Reading a nanobody's interface with FMN reductase

An aspartate sits in a helix of our target, FMN reductase from Actinomycetes, offering a negative charge with a leucine and an arginine about one turn away. Beyond that helix comes a strand of alternating valines and glutamates. What should a nanobody bring to such a surface? Every structure and binding outcome here is a computed prediction, and nothing has been measured.

The target sequence: MKLAVVSAGLSLPSSTRLLADRLTSALVDRVPEVEVEVIELRDLAVDIANNLVTGFPASRLRAAIDAVTSADGLVAVSPIFTASYSGLFKSFFDVIDHDALAGKPVLIAATGGTARHSLALEHALRPMFAYLRAIVAPTAVYAASEDWGAEGLSERIERAASELAGLMGKEQPVRAQVDEVVPFEQQLAALRP

The starting nanobody: EVQLVESGGGLVQPGRSLTLSCAASGFTVGDYWVGWYRQAPGKQRELVAAIKGGGTIRIDSVRGRFTISRDNAKNSIYLQMNSLRPEDTALYYCARAEDISVIGSENDYWGQGTQVTVSS

Computed backbone of the complex, before any changes:
């Protein structure tokens, strides 16, 4: 099973890449034998810009696109610039065929200096992947500068990772994990005085 | 005491293969991120590949050429390097990292490194 992790962080070190790594660790714990490919868009920035104007991806960019489109799941992490995903993040997805992500499980995440930009996940990132017809995990993960080290961030990472792992087909037939189901009539009988 | 000992470096011709080994002691390799990092002259140290539990990570620049693996019985990790290029020349480090992307954390443990030289 393959997981692609896309990080649009620009700096070394990058809080965006740190969040991507925390999500990756949580996914590795949940998806046995998963093979993860981490794609640093910073390293592809010139190739992405060239593809936008020429229509032709260089070989490194083509390999990155293939890794994303062939993966069983995607973790997509962007810094928030100008109240939205970064231009680099958007530009990478703009060079992918819009049908290529249809049905793909996606976990979206973002970083920023302030918590007030957390809604960019819901007004920018989620609509973009919905347009691409991806299956976006219900829990999106935002990390502001003050969130690092807080239990709330770790709990949200674990929840989002569990959701993505489930969408990737980690779920087993319920027979092995199903609690005994009590019929409704039997439950009503237990309530009688 | 946590220790990591690299071996297997050397001088090789372009297009050849080399296997690096990292023997770990003081911890179980499957329980932590353990990975290979490299530093070429005048460059920053960079992640090459990492493993934890049953999962593996590698960067796109070595995709298809380098493979990380683990032997739990020997408490060791390996880096199989195929189709070596002159740009792969670097000092290769084995490390246990709390965060695979952050170099120099005080909770990281580093080996002394093994030199790989690919002669053009």
């Amino acid at each position: 099973m393959k997981l692609a992790v896309v990080s649009a962080g620009l700096s070394l070190p990058s809080s965006t890449r740190l969040l991507a790594d925390r999500l990756t660790s949580a996914l590795v714990d949940r998806v046995p034998e998963v093979e993860v490919e981490v794609i640093e868009l910073r390293d592809l920035a010139v190739d992405i810009a060239n593809n936008l104007v020429t229509g032709f991806p260089a070989s490194r960019l083509r390999a990155a696109i293939d890794a994303v489109t062939s993966a069983d799941g995607l973790v997509a992490v962007s810094p928030i610039f100008t109240a939205s995903y970064s231009g680099l993040f958007k530009s990478f997805f703009d060079v992918i065929d819009h049908d290529a992500l249809a049905g793909k499980p996606v976990l979206i995440a973002a970083t920023g200096g302030t918590a007030r930009h957390s809604l960019a996940l819901e007004h920018a990132l989620r609509p973009m992947f919905a347009y691409l017809r991806a299956i976006v995990a219900p829990t999106a993960v935002y990390a502001a500068s003050e969130d690092w080290g807080a239990e709330g961030l770790s709990e949200r990472i674990e929840r989002a990772a569990s959701e993505l792992a489930g969408l990737m087909g980690k779920e087993q037939p319920v027979r092995a994990q199903v609690d005994e189901v009590v019929p409704f009539e039997q439950q009503l009988a237990a309530l009688r005085p | 005491e946590v220790q990591l000992v690299e071996s297997g470096g050397g001088l090789v011709q372009p297009g050849r293969s080399l296997t690096l080994s990292c023997a770990a002691s003081g911890f179980t390799v499957g329980d932590y991120w353990v990975g290979w990092y490299r530093q070429a002259p005048g460059k920053q140290r960079e992640l090459v590949a990492a493993i934890k539990g049953g999962g593996t990570i590698r960067i796109d620049s070595v995709r298809g050429r380098f493979t990380i693996s683990r032997d739990n019985a020997k408490n060791s990790i390996y880096l199989q390097m195929n189709s070596l290029r002159p740009e792969d020349t670097a000092l290769y480090y084995c490390a246990r990292a709390e965060d695979i992307s952050v170099i120099g954390s005080e909770n990281d443990y580093w080996g002394q490194g093994t030199q790989v030289t690919v002669s053009s």

Numbering is sequential along each chain and follows no antibody scheme. Each round alters the best design so far in its binding loops, CDR1, CDR2 and CDR3.

Up, down or flat: how does Trp33→His affect predicted binding? Result: down. This CDR1 change trades a broad aromatic ring for a smaller, more polar one. Neither version can be placed reliably on the target, so no contact explains the decline.

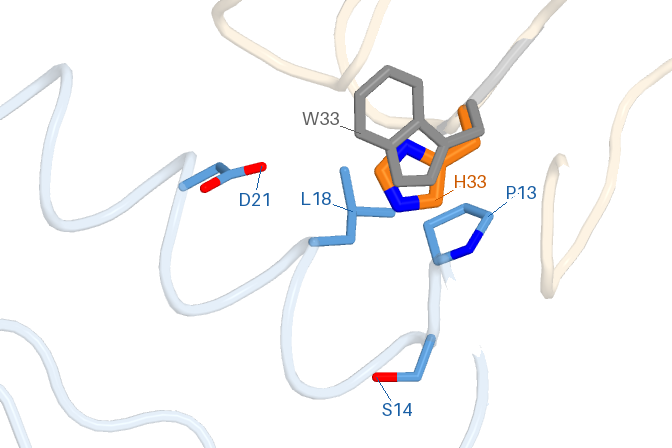
Trp33→His near target Pro13, Ser14, Leu18 and Asp21, with the old binder laid onto the new pose, the old side chain gray, the new one orange and target residues blue. These views use one predicted model apiece and draw its polar contacts as dashes; some don't hold up in repeat predictions, and the text doesn't count them.

Is the Ile57→Trp variant predicted to bind more strongly? Result: no, it appears weaker. A branched side chain in CDR2 becomes a much larger ring. Bulk could be the trouble, but with both poses uncertain, that is only a guess.

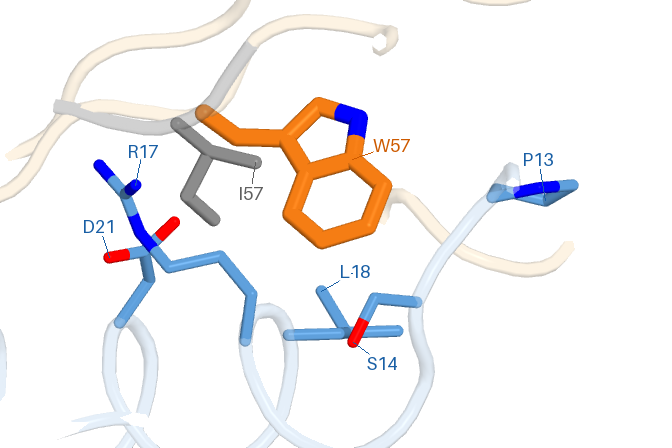
Ile57→Trp near target Pro13, Ser14, Arg17, Leu18 and Asp21, overlaid in the variant's pose.

Is predicted binding impaired by Gly54→Ile with Arg58→Tyr? Result: yes, impaired. CDR2 gives up a flexible glycine and a positive charge together. We have no dependable pose, and cannot tell which loss matters.

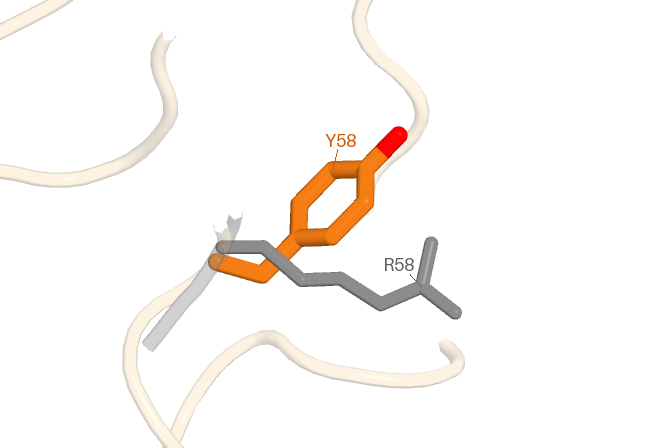
Arg58→Tyr overlaid in the variant's pose, with no target residue near enough to draw.

What does Lys52→Arg do to recognition of the target? Result: predicted recognition suffers. This CDR2 position keeps its charge but acquires a broader, flatter tip. The binder's placement remains unsettled, leaving the cause unknown, and we stay with the starting design.

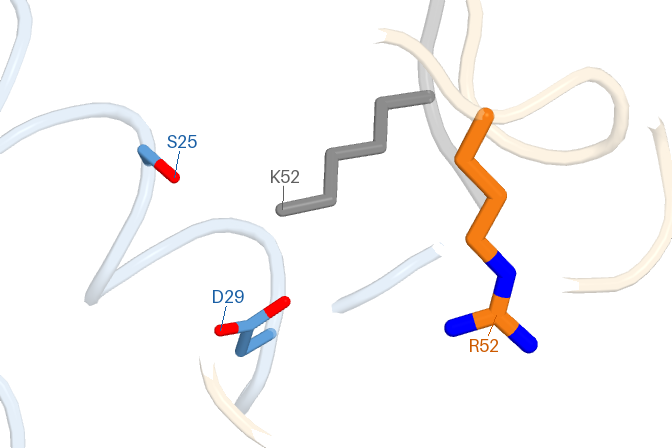
Lys52→Arg beside target Ser25 and Asp29.

Up, down or flat for Ile57→Val, Asp99→Val and Ser101→Phe together? Result: predicted binding goes up, and this becomes the best design so far. We now have a credible pose to read. In CDR2, Val57 rests against target Val36 on the strand. In CDR3, Val99 just grazes target Ser25, while Phe101 lies against target Asp21, Thr24 and Val38, spanning helix and strand.

The ring offers nonpolar surface that serine lacks, and removing the binder's Asp99 may ease the approach to a helix bearing its own aspartates. Both ideas are plausible, but the three changes arrive together and none can claim the credit.

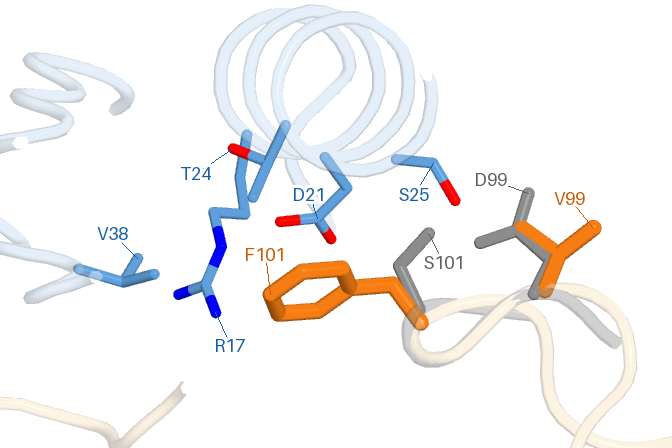
Ser101→Phe and Asp99→Val near target Arg17, Asp21, Thr24, Ser25 and Val38, overlaid in the variant's pose.

Is the Phe101→Arg variant predicted to bind more strongly? Result: no, far more weakly. You might expect arginine to pair with target Asp21, but the phenylalanine also covers target Thr24 and Val38, and without it the pose becomes uncertain. This suggests that nonpolar packing matters more here than an opposite charge.

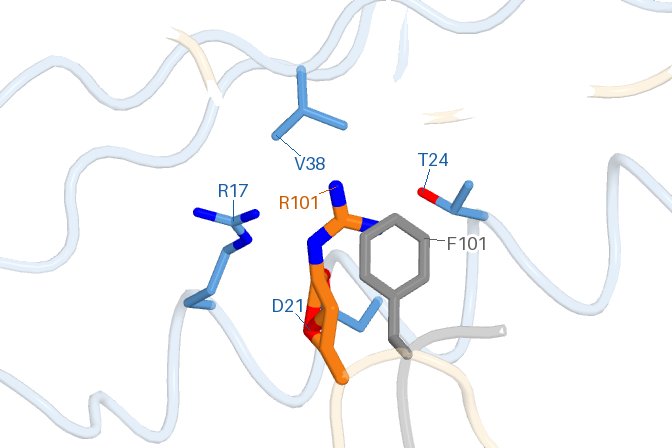
Phe101→Arg among target Arg17, Asp21, Thr24 and Val38.

Is binding impaired by Gly30→Ser with Lys52→Tyr? Result: yes, severely, in the prediction. Neither Gly30 in CDR1 nor Lys52 in CDR2 touches the target consistently beforehand, yet the variant loses its defined placement. The contacts do not explain this result.

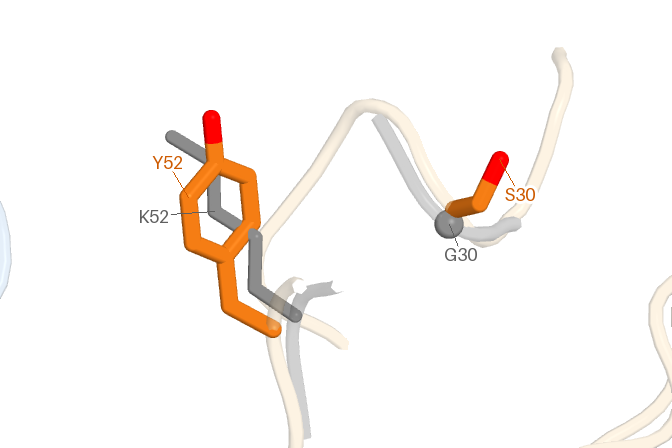
Lys52→Tyr and Gly30→Ser laid onto the earlier pose, with no target residue in drawing range.

Can you work out the effect of Gly54→Arg on recognition? Result: predicted recognition looks essentially the same. The glycine only brushes Glu33 in a target loop, whereas arginine lies against it and forms a salt bridge. Why no gain? Perhaps the attraction merely repays the cost of shedding water and restraining a long side chain. Gly54 stays.

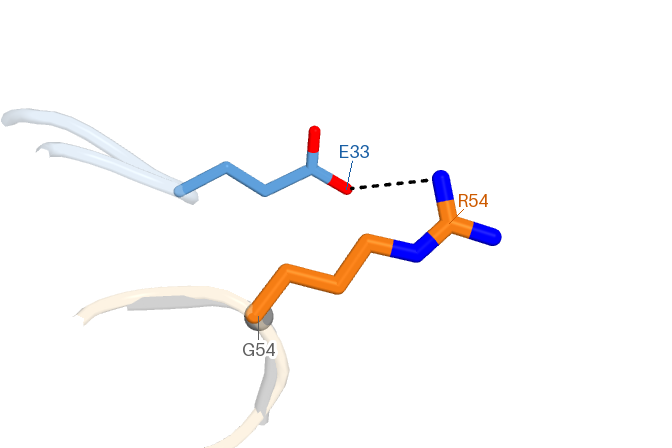
Gly54→Arg beside target Glu33.

Which way does Gly55→Pro move predicted binding? Result: down. Gly55 makes light contact with target Glu33 and Val34, just before the strand, and with proline no reliable pose emerges. Glycine allows backbone shapes that proline forbids, so CDR2 may need that freedom here.

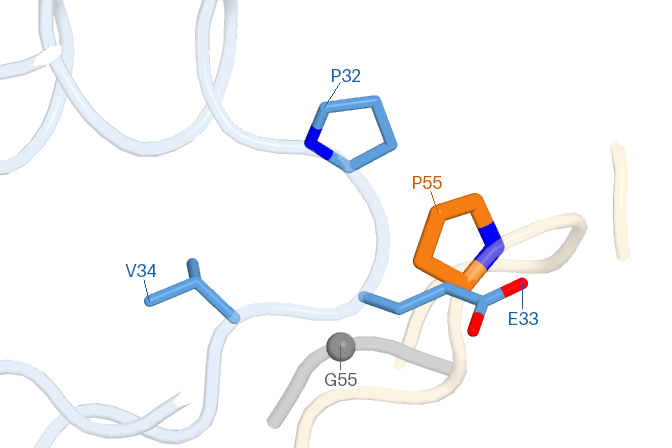
Gly55→Pro laid onto the earlier pose near target Pro32, Glu33 and Val34.

Should we expect stronger binding from Gly55→His, Arg58→Phe and Phe101→Lys? Result: no, it is predicted to be far weaker. Beforehand, the backbone of Arg58 hydrogen-bonds to the backbone of target Val36 and Val38, as neighbouring strands do in a sheet, and its side chain forms a salt bridge with target Glu37. The variant, which cannot be confidently placed, gives up that charge, the glycine at 55 and the ring at 101. Any of these could contribute.

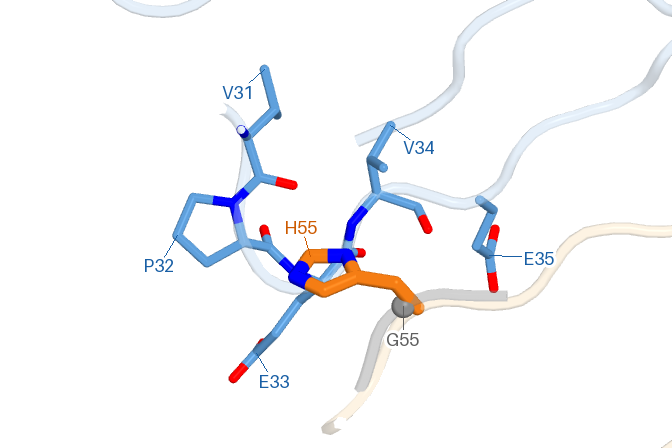
Gly55→His laid onto the earlier pose near target Val31, Pro32, Glu33, Val34 and Glu35.

Do Gly54→Tyr, Val57→Gln and Phe101→His impair binding? Result: yes, the predicted loss is large. Val57 and Phe101 each meet a target valine, Val36 and Val38 respectively, and both become more polar, while tyrosine adds bulk near target Glu33. No clear pose survives. Poorer nonpolar packing is a reasonable inference, although no change is isolated.

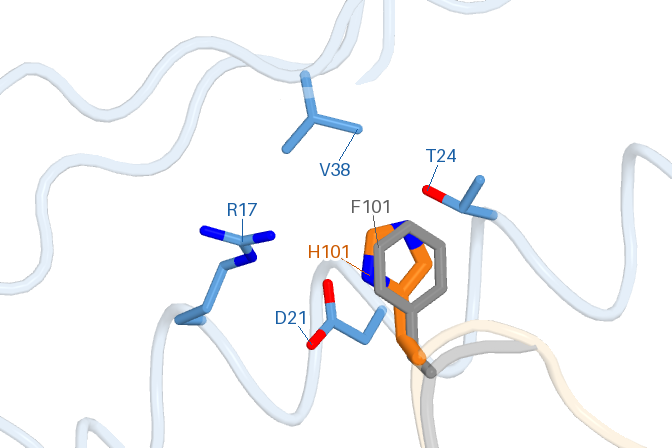
Phe101→His laid onto the earlier pose among target Arg17, Asp21, Thr24 and Val38.

How well does the binder recognise its target after Ile59→Thr? Result: about as well as before, by prediction. Ile59 in CDR2 skims target Arg17 and Val38, and the smaller, polar threonine skims only Val38. There is probably little packing to lose. We keep Ile59.

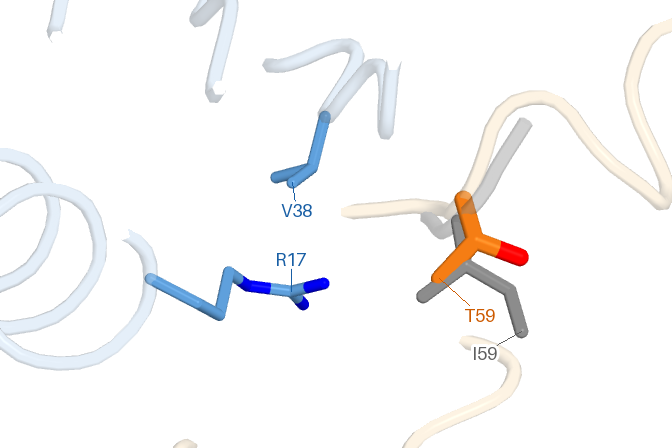
Ile59→Thr near target Arg17 and Val38.

Up, down or flat for Gly55→Tyr with Val99→Leu? Result: predicted binding goes far down. The original residues make only glancing contacts, Gly55 with target Glu33 and Val34, and Val99 with target Ser25. With both enlarged, the pose is unresolved. Every replacement of Gly55 so far accompanies a loss, which casts suspicion on the tyrosine, but this round cannot separate the two.

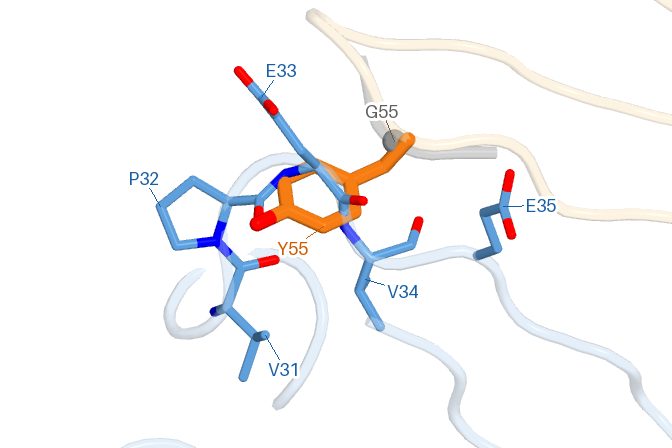
Gly55→Tyr laid onto the earlier pose near target Val31, Pro32, Glu33, Val34 and Glu35.

Is the Arg58→Glu variant predicted to bind more strongly? Result: no, it appears far weaker. Reversing the charge puts an acid where arginine pairs with target Glu37. Glutamate could in principle keep the backbone bonds to target Val36 and Val38, yet no trustworthy pose remains. Repulsion between the acids may keep the strands from pairing.

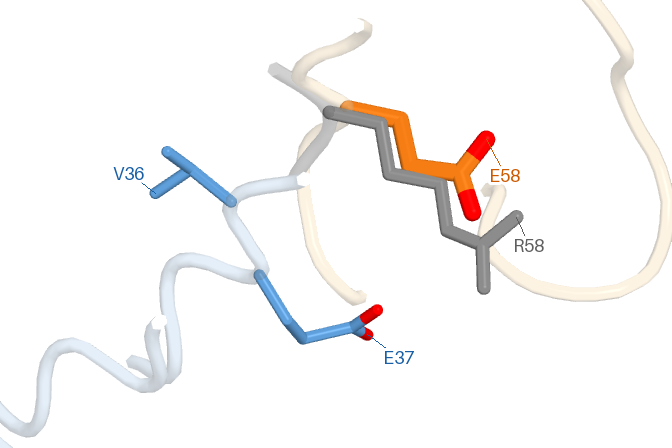
Arg58→Glu laid onto the earlier pose beside target Val36 and Glu37.

Is predicted binding impaired by Gly55→Pro, Arg58→Ser and Ile59→Leu? Result: yes, greatly. Proline at 55 is already unfavorable alone, serine cannot supply the salt bridge to target Glu37, and leucine reshapes a side chain in faint contact with target Arg17 and Val38. The placement becomes uncertain, possibly because several disturbances fall on the stretch that follows the target strand.

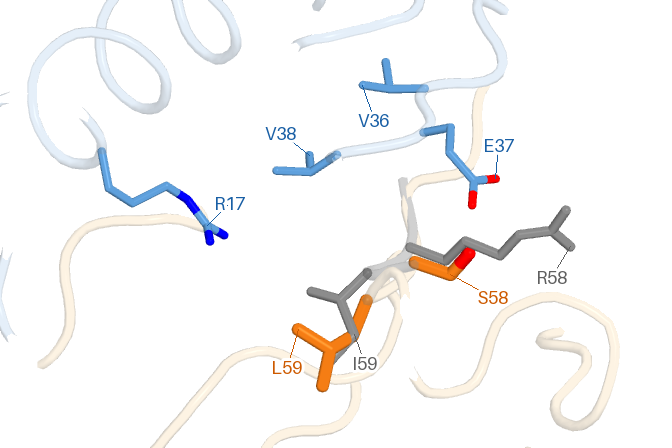
Arg58→Ser and Ile59→Leu laid onto the earlier pose near target Arg17, Val36, Glu37 and Val38.

What happens to recognition with Phe101→Leu and Val102→Ile? Result: predicted recognition improves, and both changes are carried forward. Where phenylalanine covers target Asp21, Thr24 and Val38, Leu101 settles against target Arg17 and Asp21, and its backbone hydrogen-bonds to that aspartate. Val102 has no consistent contact, but the longer Ile102 reaches target Leu18. CDR3 seems to fit the helix better while staying nonpolar, though we cannot divide the credit.

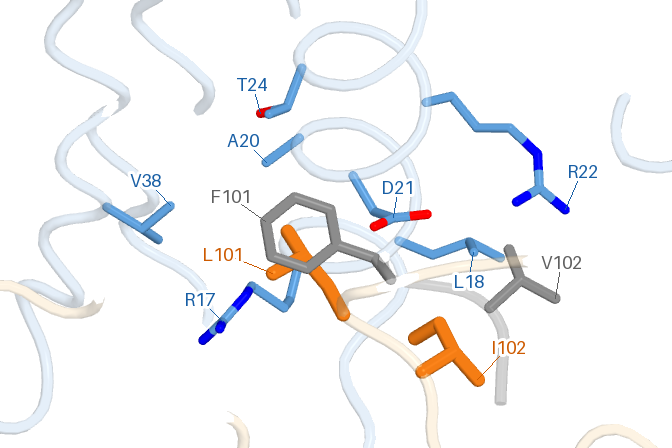
Phe101→Leu and Val102→Ile among target Arg17, Leu18, Ala20, Asp21, Arg22, Thr24 and Val38.

Up, down or flat for Val99→Leu alone? Result: predicted binding goes far up, giving a new best design so far. Val99 by now rests on target Asp21, and leucine, one carbon larger, keeps that contact while extending to target Leu18. Its neighbours gain too: Ile100 meets target Thr24, and the backbone of Ile102 hydrogen-bonds to target Asp21. The extra reach appears to seat the whole loop.

Recall that this same change accompanies a large predicted loss when paired with Gly55→Tyr. The tyrosine may be responsible there, or leucine may need its new neighbours at 101 and 102.

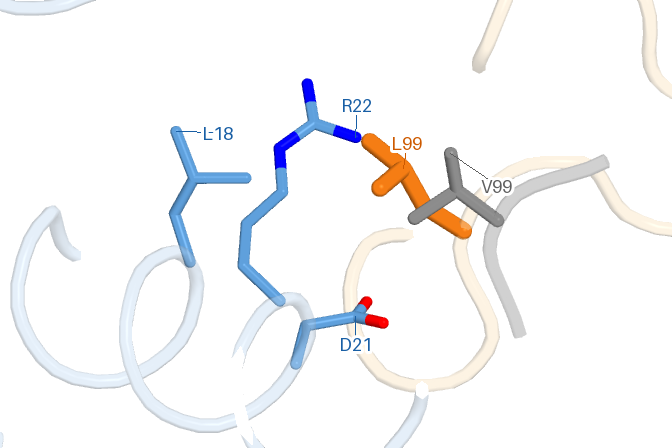
Val99→Leu beside target Leu18, Asp21 and Arg22.

Is a variant with Leu99→Asn and Ile102→Val predicted to bind more strongly? Result: no, far more weakly. Asparagine is near leucine in size but polar, and it holds neither target Leu18 nor Asp21. Ile102 lies against target Arg17 and Leu18 and bonds through its backbone to Asp21, whereas valine retains only a faint touch on Leu18. Ile100 also loses its backbone bond to target Asp21 and its contact with Thr24, and Leu101 leaves target Ala20. The nonpolar side chains probably hold the backbone in position for hydrogen bonding.

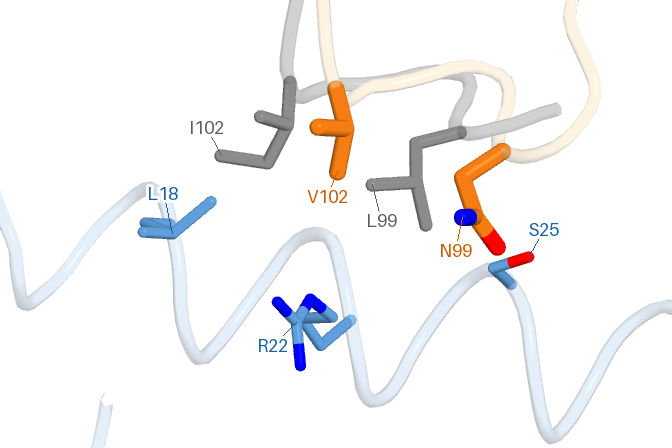
Ile102→Val and Leu99→Asn near target Leu18, Arg22 and Ser25, overlaid in the variant's pose.

The best design overall is therefore the one produced by Val99→Leu alone. It differs from the start by Ile57→Val, Asp99→Leu, Ser101→Leu and Val102→Ile, and is predicted to bind far better, with a confidently modelled interface.

Its sequence: EVQLVESGGGLVQPGRSLTLSCAASGFTVGDYWVGWYRQAPGKQRELVAAIKGGGTVRIDSVRGRFTISRDNAKNSIYLQMNSLRPEDTALYYCARAELILIIGSENDYWGQGTQVTVSS

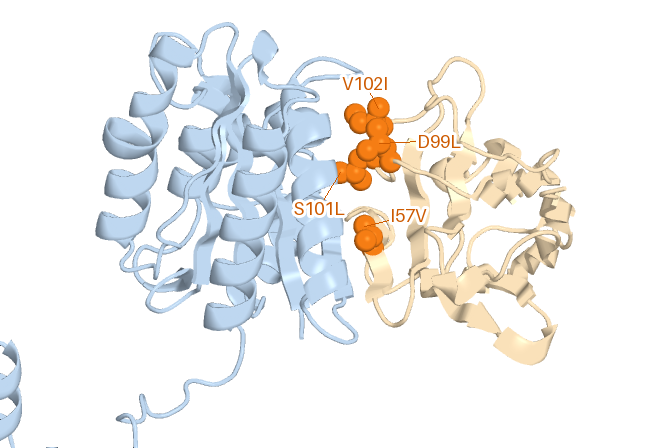
The whole final complex, with the target pale blue, the binder pale orange and side chains that differ from the start as orange spheres.

So what does this target want? On its helix, the predictions favor aliphatic side chains at binder positions 99 to 102. Leu99, Ile100, Leu101 and Ile102 together cover target Arg17, Leu18, Ala20, Asp21 and Thr24, and reach Val38 on the strand. Target Asp21, our opening aspartate, takes hydrogen bonds from the backbone of binder residues 100 to 102, so a nonpolar loop can still satisfy a charged group. Further along, binder Trp33 lies against target Ser25 and Val28 and hydrogen-bonds to the serine, while binder Lys52 forms a salt bridge with target Asp29. No variant replacing either fares as well.

On the strand, the predictions favor backbone pairing, from binder Thr56, Arg58 and Asp60 to target Val34, Val36 and Val38, with the compact Val57 against target Val36. The framework adds salt bridges: binder Asp60 pairs with target Arg60, and in the final model it is binder Arg63 that pairs with target Glu37.

The predictions argue against a positive charge at binder position 101 and an acid at 58. Less directly, since the evidence comes mostly from combined changes, they disfavor a polar residue at 99, a bulky or polar one at 57, and replacing Gly55. Positions 54 and 59 tolerate the single changes tried, without benefit. What they favor most is keeping CDR2 paired with the strand and giving CDR3 enough nonpolar reach to lie along the helix.